Shaping a minibinder against a bacterial GCN5 N-acetyltransferase

This site on a bacterial GCN5 N-acetyltransferase mixes exposed backbone, nonpolar side chains and charged loops. A binder covering it displaces water from all three and must make up for the hydrogen bonds that water supplies. The structures and binding effects described here are model predictions, and experiments might show something different.

Target sequence: MLAAFDAEERPVGTVQLITSQPENQPHRADVAKLLVHQNVRRQGIAQALMSELERIARRERKTVLVLDTATGSGAEQFYARSGWEKVGEIPRYALMPDGEMTATSLFYKFLP

Starting minibinder, 91 residues: NHNIRIKKISVDNLDLSSMSKEDLKEILLFLAQEAEPGYPSGKIYGYKDFESLLSPETLKEYRKVVNDKNVTKKTLKKAIKKQLKKIKKQR

Predicted starting complex, target first:
């Protein structure tokens, strides 16, 4: 788990790299829970978290990253601008905290 | 604020010793969200606070700990370590 802290040592962002995968997928990792506090958006924190996560993924010999995100979210455009490829959408894929269903967009990225 | 520090978080590398009760409550809230069963991250990207990301059950449990009139730094540190162990088991 990676976390970003501001100058006052408060957590303002996070991302997870999930490296435990099936035995026939040792080269794959999942990316999960990219969150940046609204008050610190547009300061490059999401980009910094993802850059460090990719550095760790390369060190762990992961060459394929996969993630899913709610369809129509601001994170979806962030991933597209960050060199991720959209695979597709699955309607009614997940529940939100309020209990409503949401469509989910799937993305992948190759690491050299 | 461009002075952002990115750290790998674990029980072994999170220094809790200098934190106030209020800081420890904020860390606990953050970790409770991280241990939560997966909600889609994209709709919560750019959230206002971590409480809005918790299930009702997890929020109730969090509030029981932090609103206890007998809460101490020791109680909060114990709860933080429990959440870190939960996150480690999920990964």

Each round mutates the binder and compares the variant with the current lead, initially the starting design.

Round 1. Does Asp23→Asn/Glu34→Gln improve predicted binding? Result: Yes, and both mutations are carried forward. Asp23 has no steady contact, whereas Asn23 hydrogen-bonds to the backbone of target Glu8 and Glu9. Gln34 keeps a hydrogen bond to target Gln16 and adds one to the Lys33 backbone. Amides can donate hydrogen bonds where carboxylates cannot, which may help at either position.

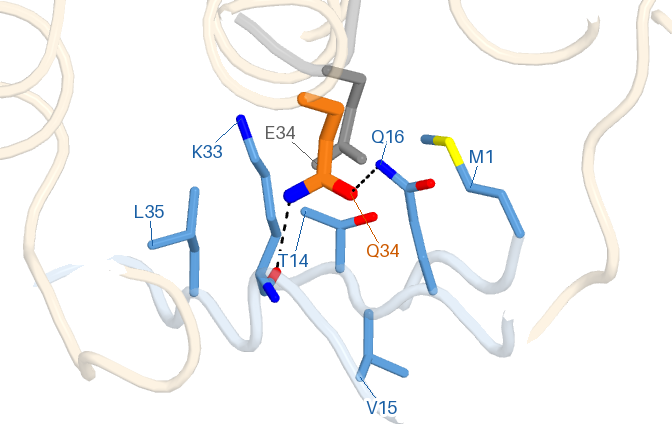
Glu34→Gln beside target Thr14, Gln16 and Lys33, with the old side chain gray, the new one orange and target residues blue. Dashes in these pictures mark polar contacts in a single prediction; a bond that most other predictions lack is treated as absent in the text.

Round 2. Does Asn1→Glu/Asn3→Phe/Ile44→Leu/Asp49→Ser improve or worsen modelled binding? Result: It worsens it. In a binder loop, Ile44 rests against target Phe78, but Leu44 meets Leu35 instead. That shift may outweigh the new backbone bond from binder Phe3 to target Ala7. Binder positions 1 and 49 make no steady contact either way.

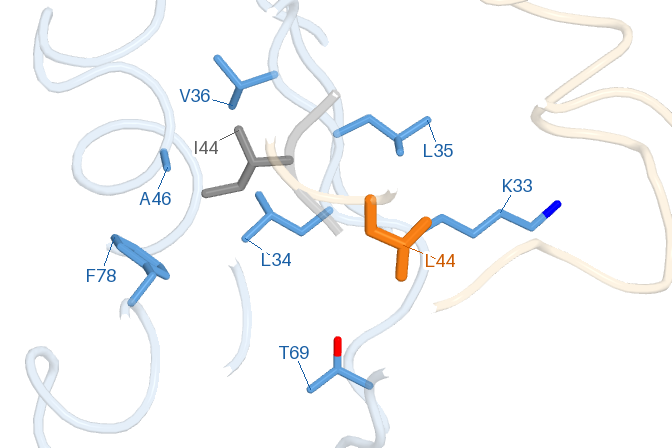
Ile44→Leu near target Leu34, Leu35 and Phe78.

Round 3. For predicted binding, is Arg5→Lys/Ile9→Glu an upgrade or a downgrade? Result: A downgrade. Both sit in the binder's first strand, which pairs with a target strand. Position 5 loses its backbone bond to target Phe5, and position 9 switches partner from target Met1 to Ala3. The pairing appears to slip, perhaps because glutamate suits this nonpolar patch poorly.

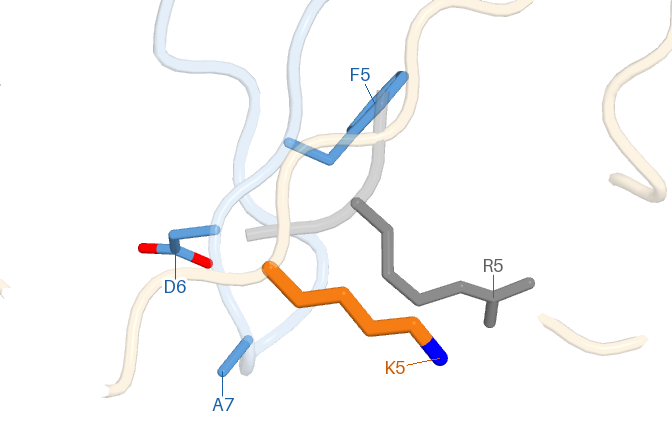
Arg5→Lys near target Phe5, Asp6 and Ala7, with the old binder laid onto the new pose.

Round 4. A quick check on Ile9→Val/Leu54→Phe: gain, loss or wash? Result: A predicted wash, so the current lead stays. Val9 preserves the backbone bond to target Met1 and leans on Met1 in place of Ala3, suggesting that a smaller nonpolar residue can serve here. Binder Phe54, in a loop, only grazes target Pro97.

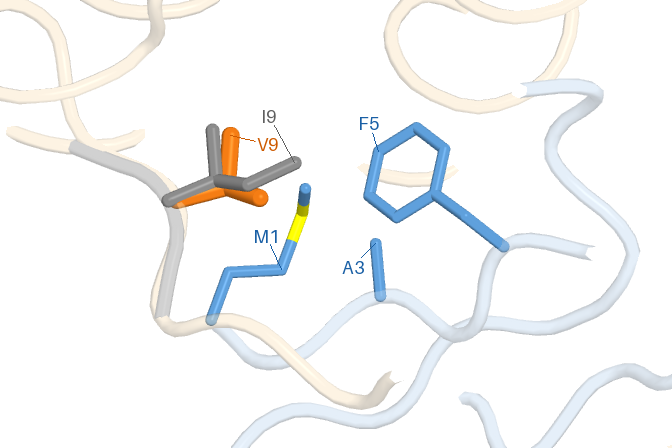
Ile9→Val beside target Met1, Ala3 and Phe5.

Round 5. True or false: Gly38→Leu/Tyr39→Leu costs the binder some binding. Result: False; predicted binding is retained, though neither mutation is kept. Loop position 39 leaves target Met96 and Pro97 for Lys33 and Leu35, while binder Leu38 settles against target Leu95 and Pro97. One leucine may cover the patch the other vacates.

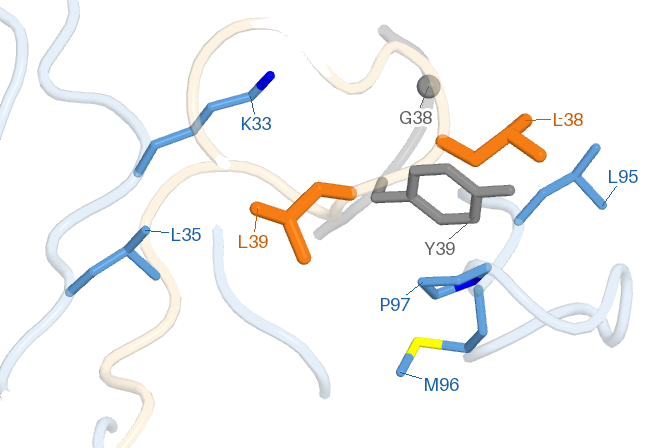
Gly38→Leu/Tyr39→Leu among target Lys33, Leu35, Leu95 and Pro97.

Round 6. In the model, does Arg5→Lys/Phe50→Leu tighten or loosen the complex? Result: Neither, and the current lead stands. Lys5 keeps the backbone bond to target Phe5, which points to Glu9 as the likelier problem in round 3. Loop position 50 gives up target Val36 and His37, but binder Tyr47 picks up Val36, possibly compensating.

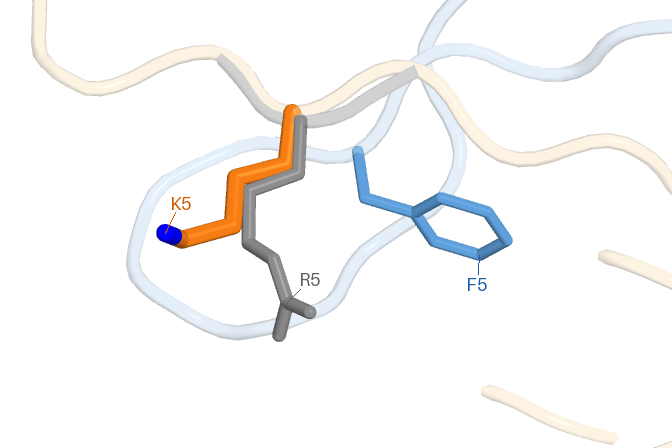
Arg5→Lys beside target Phe5.

Round 7. Does Leu31→Ala/Arg91→Gln improve predicted binding? Result: Yes, greatly, and this becomes the current lead. The binder's terminal Arg91 only brushes the target, whereas Gln91 hydrogen-bonds to target Gln16 and the Leu17 backbone. In the binder's first helix, Ala31 still touches target Met1 with less bulk. The new bonds, an easier fit or both could account for the gain.

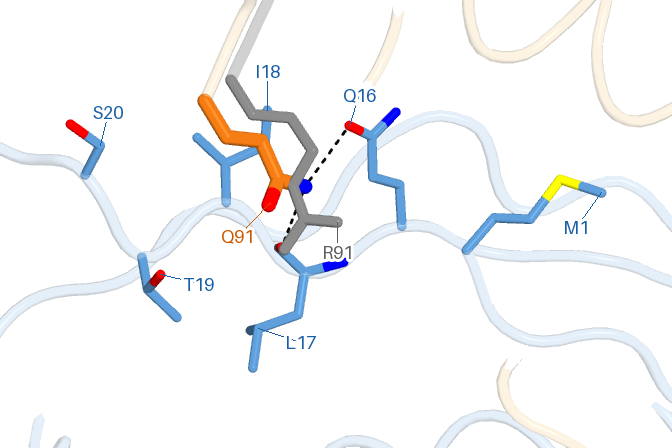
Arg91→Gln near target Gln16, Leu17 and Ser20.

Round 8. Does Ile6→Lys/Ile44→Asn improve or worsen modelled binding? Result: It worsens it sharply. Ile6 nestles among target Leu2, Ala4, Ala48, Leu49 and Glu52; Lys6 keeps only Ala48 and Glu52. Asn44 loses isoleucine's backbone bond to target Leu34 and its packing against Leu34, Ala75 and Phe78. Both mutations put polar groups in largely nonpolar surroundings, so either could be costly.

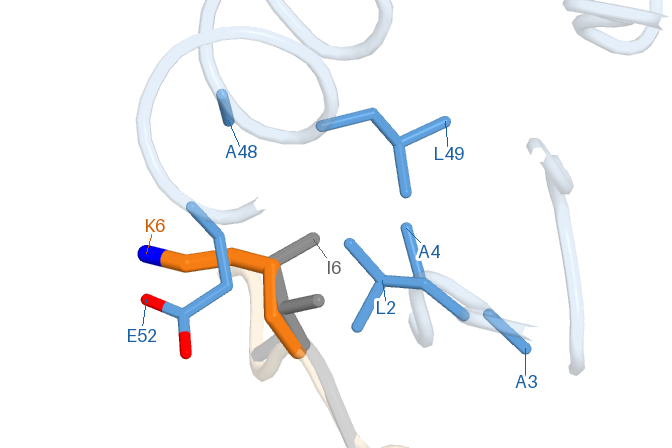
Ile6→Lys among target Ala4, Ala48, Leu49 and Glu52.

Round 9. Is Ile27→Met/Tyr39→Phe/Ser52→Phe/Gln91→Met an upgrade or a downgrade? Result: A predicted downgrade. Met91 cannot reproduce glutamine's hydrogen bonds, and Phe39 keeps target Pro97 but loses Lys33, Leu95 and Met96. These losses plausibly outweigh the added reach of binder Met27 to target Met1. Position 52 stays at the fringe of the interface.

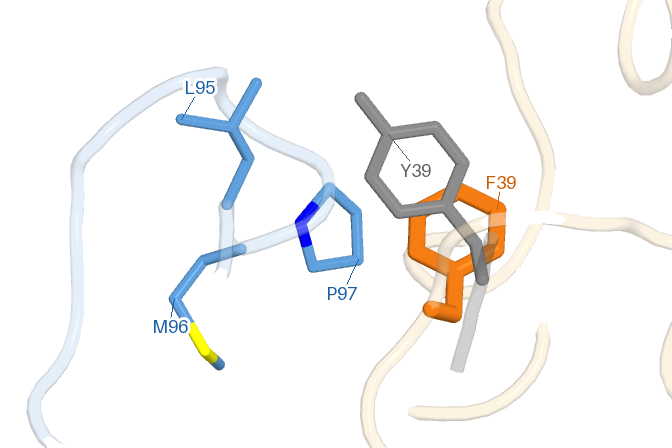
Tyr39→Phe beside target Leu95, Met96 and Pro97.

Round 10. Phe30→Trp/Phe50→Leu: gain, loss or wash? Result: A predicted loss. On the binder's first helix, Trp30 still covers target Pro11 through Thr14, adding Leu35 and a bond to the Pro11 backbone while losing Met1. Leu50 gives up its hold on target Leu35 through His37. Since Leu50 is tolerated in round 6, the bulkier tryptophan is suspect, although its contacts do not clearly explain a loss.

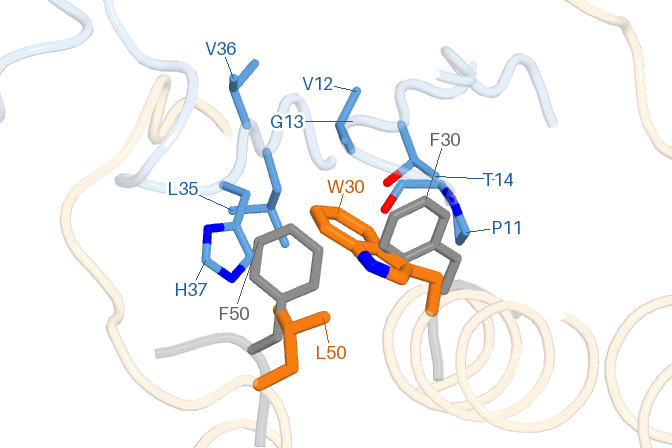
Phe30→Trp/Phe50→Leu near target Pro11, Thr14, Leu35 and His37.

Round 11. True or false: Ile9→Val/Tyr39→Ile costs the binder some binding. Result: True, in the model. Val9 keeps its backbone bond to target Met1, but Ile39 loses all of tyrosine's steady contacts, with target Lys33 and Leu95 through Pro97. Round 4 makes valine the less likely cause, and unlike in round 5 there is no binder Leu38 to fill in.

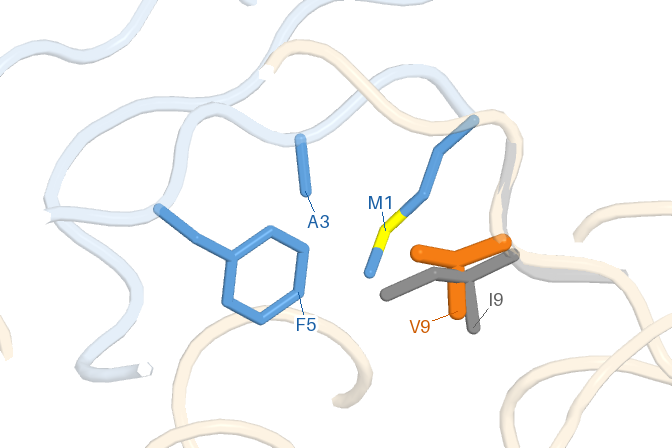
Ile9→Val beside target Met1, Ala3 and Phe5.

Round 12. Does Phe50→Arg/Ser52→Asp tighten or loosen the modelled complex? Result: Neither, so the current lead stays. Arg50 exchanges packing on target Leu35 and Val36 for a hydrogen bond to His37, perhaps an even trade. Binder Asp52, like serine, scarcely reaches target Pro97.

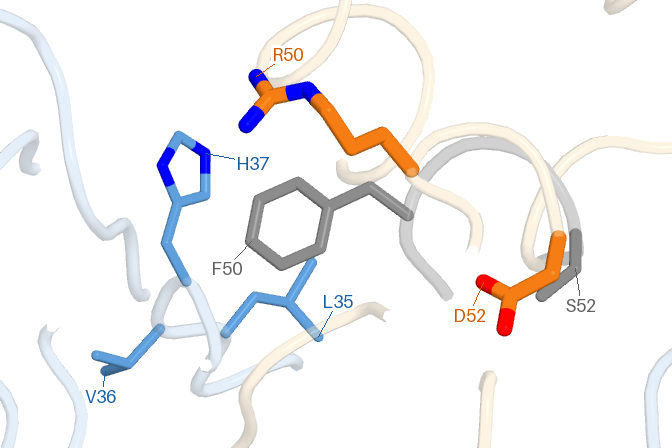
Phe50→Arg/Ser52→Asp with target Leu35, Val36 and His37.

Round 13. Does Glu36→Gly/Lys43→Thr improve predicted binding? Result: No, it is roughly neutral and is not kept. Loop position 36 bonds to target Lys33 through its own backbone, which glycine can also do. Thr43 replaces lysine's glancing contacts with packing against target Leu34, to no evident net benefit.

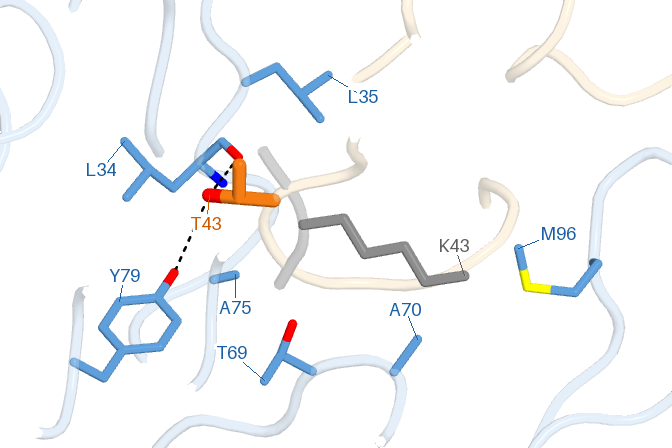
Lys43→Thr near target Leu34, Thr69 and Ala70.

Round 14. Does Gln34→Val/Phe50→Asn improve or worsen computed binding? Result: It makes it much worse. Val34 still lies against target Met1 and Lys33, but the hydrogen bonds to Thr14, Gln16 and Lys33 disappear. Asn50 merely skims target His37. Because position 50 accepts other replacements in rounds 6 and 12, the lost glutamine bonds are the likelier cause.

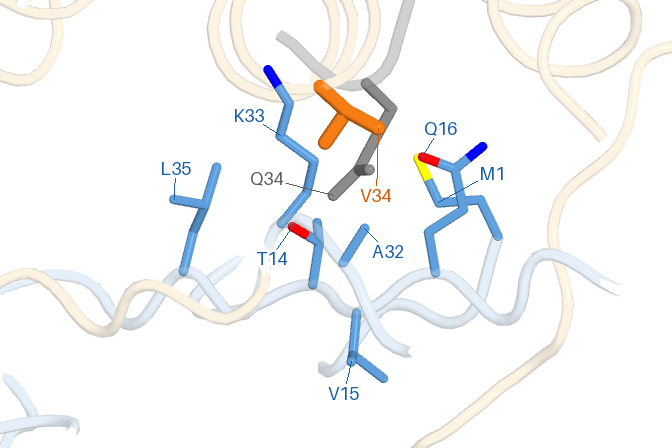
Gln34→Val beside target Thr14, Gln16 and Lys33.

Round 15. Is Ile27→Asn/Gly42→Leu/Tyr47→Gln/Ile87→Glu an upgrade or a downgrade? Result: A large predicted downgrade. The model cannot place this variant reliably, so there are no new contacts to interpret. In the current lead, Ile27 touches target Phe5 and Pro11, and the Gly42 backbone bonds to target Thr69. Lost nonpolar packing or a crowded loop might matter, but this is conjecture.

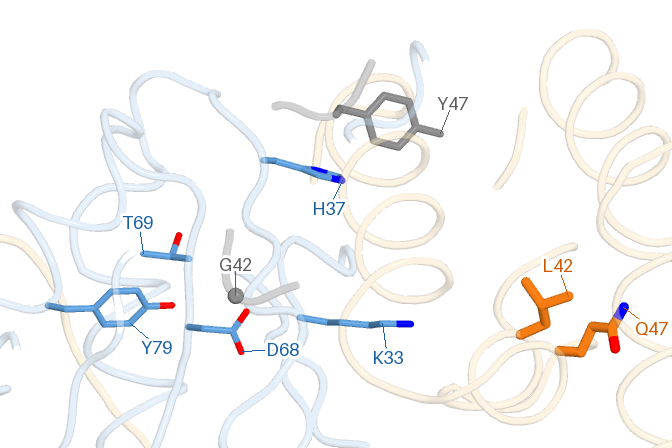
Gly42→Leu/Tyr47→Gln near target His37 and Thr69, with the variant laid onto the earlier design's pose.

Round 16. Ile6→Val/Ile9→Leu/Ile27→Leu/Gln33→Ala: gain, loss or wash? Result: A predicted gain, and all four enter the current lead. Val6 retains target Ala4, Ala48, Leu49 and Glu52, while binder Leu9 stays paired with target Met1. On the helix, Leu27 keeps target Pro11, and Ala33 keeps its backbone bond to target Lys33. Each actually sheds some packing, so local contacts do not explain the gain, though binder Asn23 regains target Glu8 and Arg10.

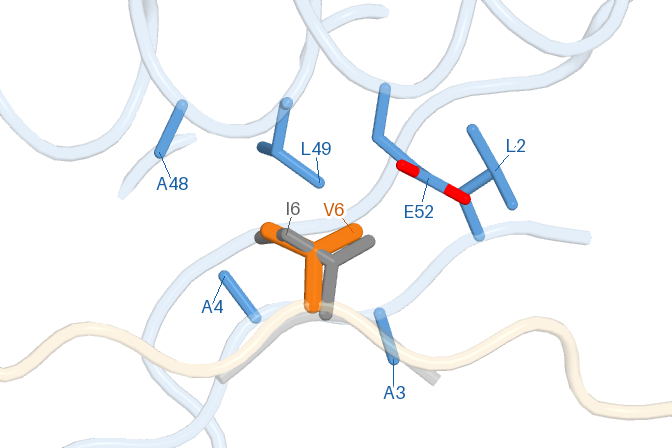
Ile6→Val among target Ala4, Ala48, Leu49 and Glu52.

Round 17. True or false: Lys8→Arg/Glu26→Lys/Phe30→Leu/Ala31→Gly costs the binder some binding. Result: False; predicted binding holds, and the current lead stays. Arg8 gains a salt bridge to target Glu60, while Lys26 brings like charge near target Arg10. Leu30 keeps only target Pro11 and Gly13, and Gly31 nearly loses target Met1. Gains and losses may cancel.

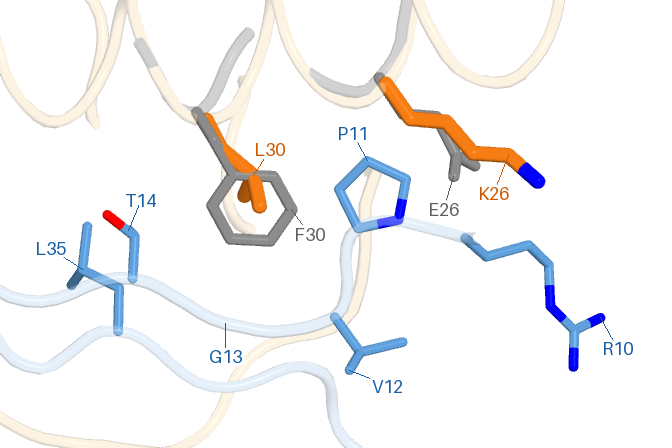
Glu26→Lys/Phe30→Leu near target Arg10, Pro11 and Gly13.

Round 18. In the model, does Lys7→Arg/Phe30→Val/Gln34→His/Ile87→Leu tighten or loosen the complex? Result: It loosens it considerably. Val30 reaches only target Thr14, leaving Pro11 through Gly13 and Leu35. His34 keeps hydrogen bonds to target Thr14 and Lys33 but loses those to Gln16. Binder Arg7 and Leu87 preserve their contacts, so positions 30 and 34 are the probable causes.

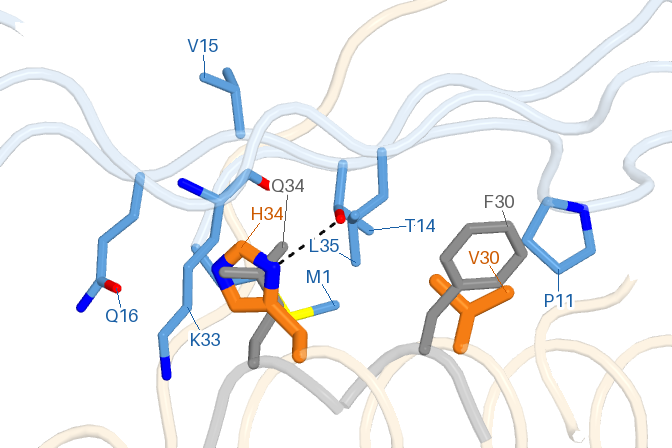
Phe30→Val/Gln34→His near target Pro11, Thr14, Gln16 and Lys33.

Round 19. Does Leu9→Gln/Leu53→Val improve predicted binding? Result: No, it makes it far worse. Gln9 loses its packing on target Met1 and Ala3, and binder Val11 takes over the backbone bond to Met1. Position 53 still touches target Leu35. As in round 3, a polar residue at position 9 seems to shift the strand pairing.

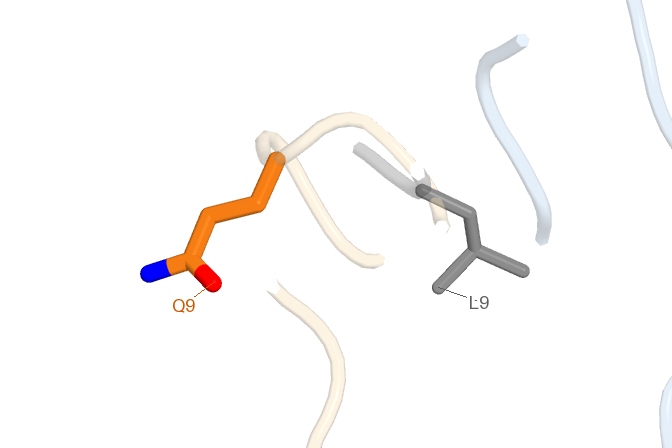
Leu9→Gln, with the old binder laid onto the new pose and no target residue close enough to draw.

The best design overall comes from round 16 and is predicted to bind far better than the start. It carries Ile6→Val/Ile9→Leu/Asp23→Asn/Ile27→Leu/Leu31→Ala/Gln33→Ala/Glu34→Gln/Arg91→Gln.

Final sequence: NHNIRVKKLSVDNLDLSSMSKENLKELLLFAAAQAEPGYPSGKIYGYKDFESLLSPETLKEYRKVVNDKNVTKKTLKKAIKKQLKKIKKQQ

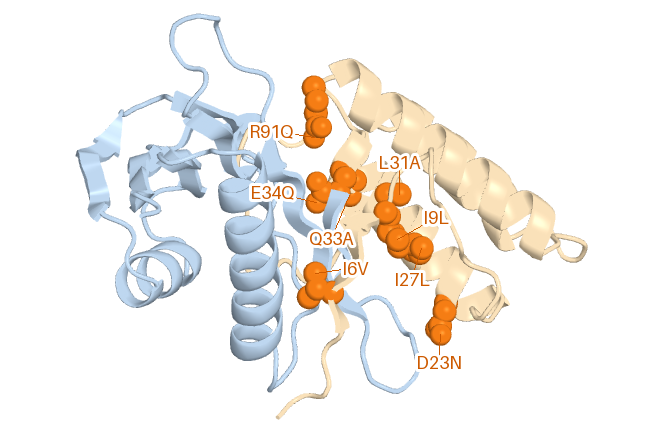
The final complex, with the target pale blue, the binder pale orange and side chains that differ from the start as orange spheres.

What does this target want? Mutations come in groups here, so preferences at single positions are inferences. The predictions favor a binder strand paired with target Met1 through Phe5, with aliphatic side chains at binder positions 6 and 9. Along the first helix they favor Asn23 beside the target's acidic loop, a nonpolar residue at 27, phenylalanine or possibly leucine at 30, and alanine at 31. Binder Gln34 appears central, bonding to target Thr14, Gln16 and Lys33, and binder Gln91 offers Gln16 a further amide.

In the binder's loops, the predictions favor retaining Ile44 and Tyr39, unless a neighbor covers for the tyrosine near target Pro97; positions 36, 43 and 50 look more forgiving. They disfavor polar or charged side chains at 6 and 9, valine or tryptophan at 30, and replacements that give up the glutamine hydrogen bonds at 34 or 91.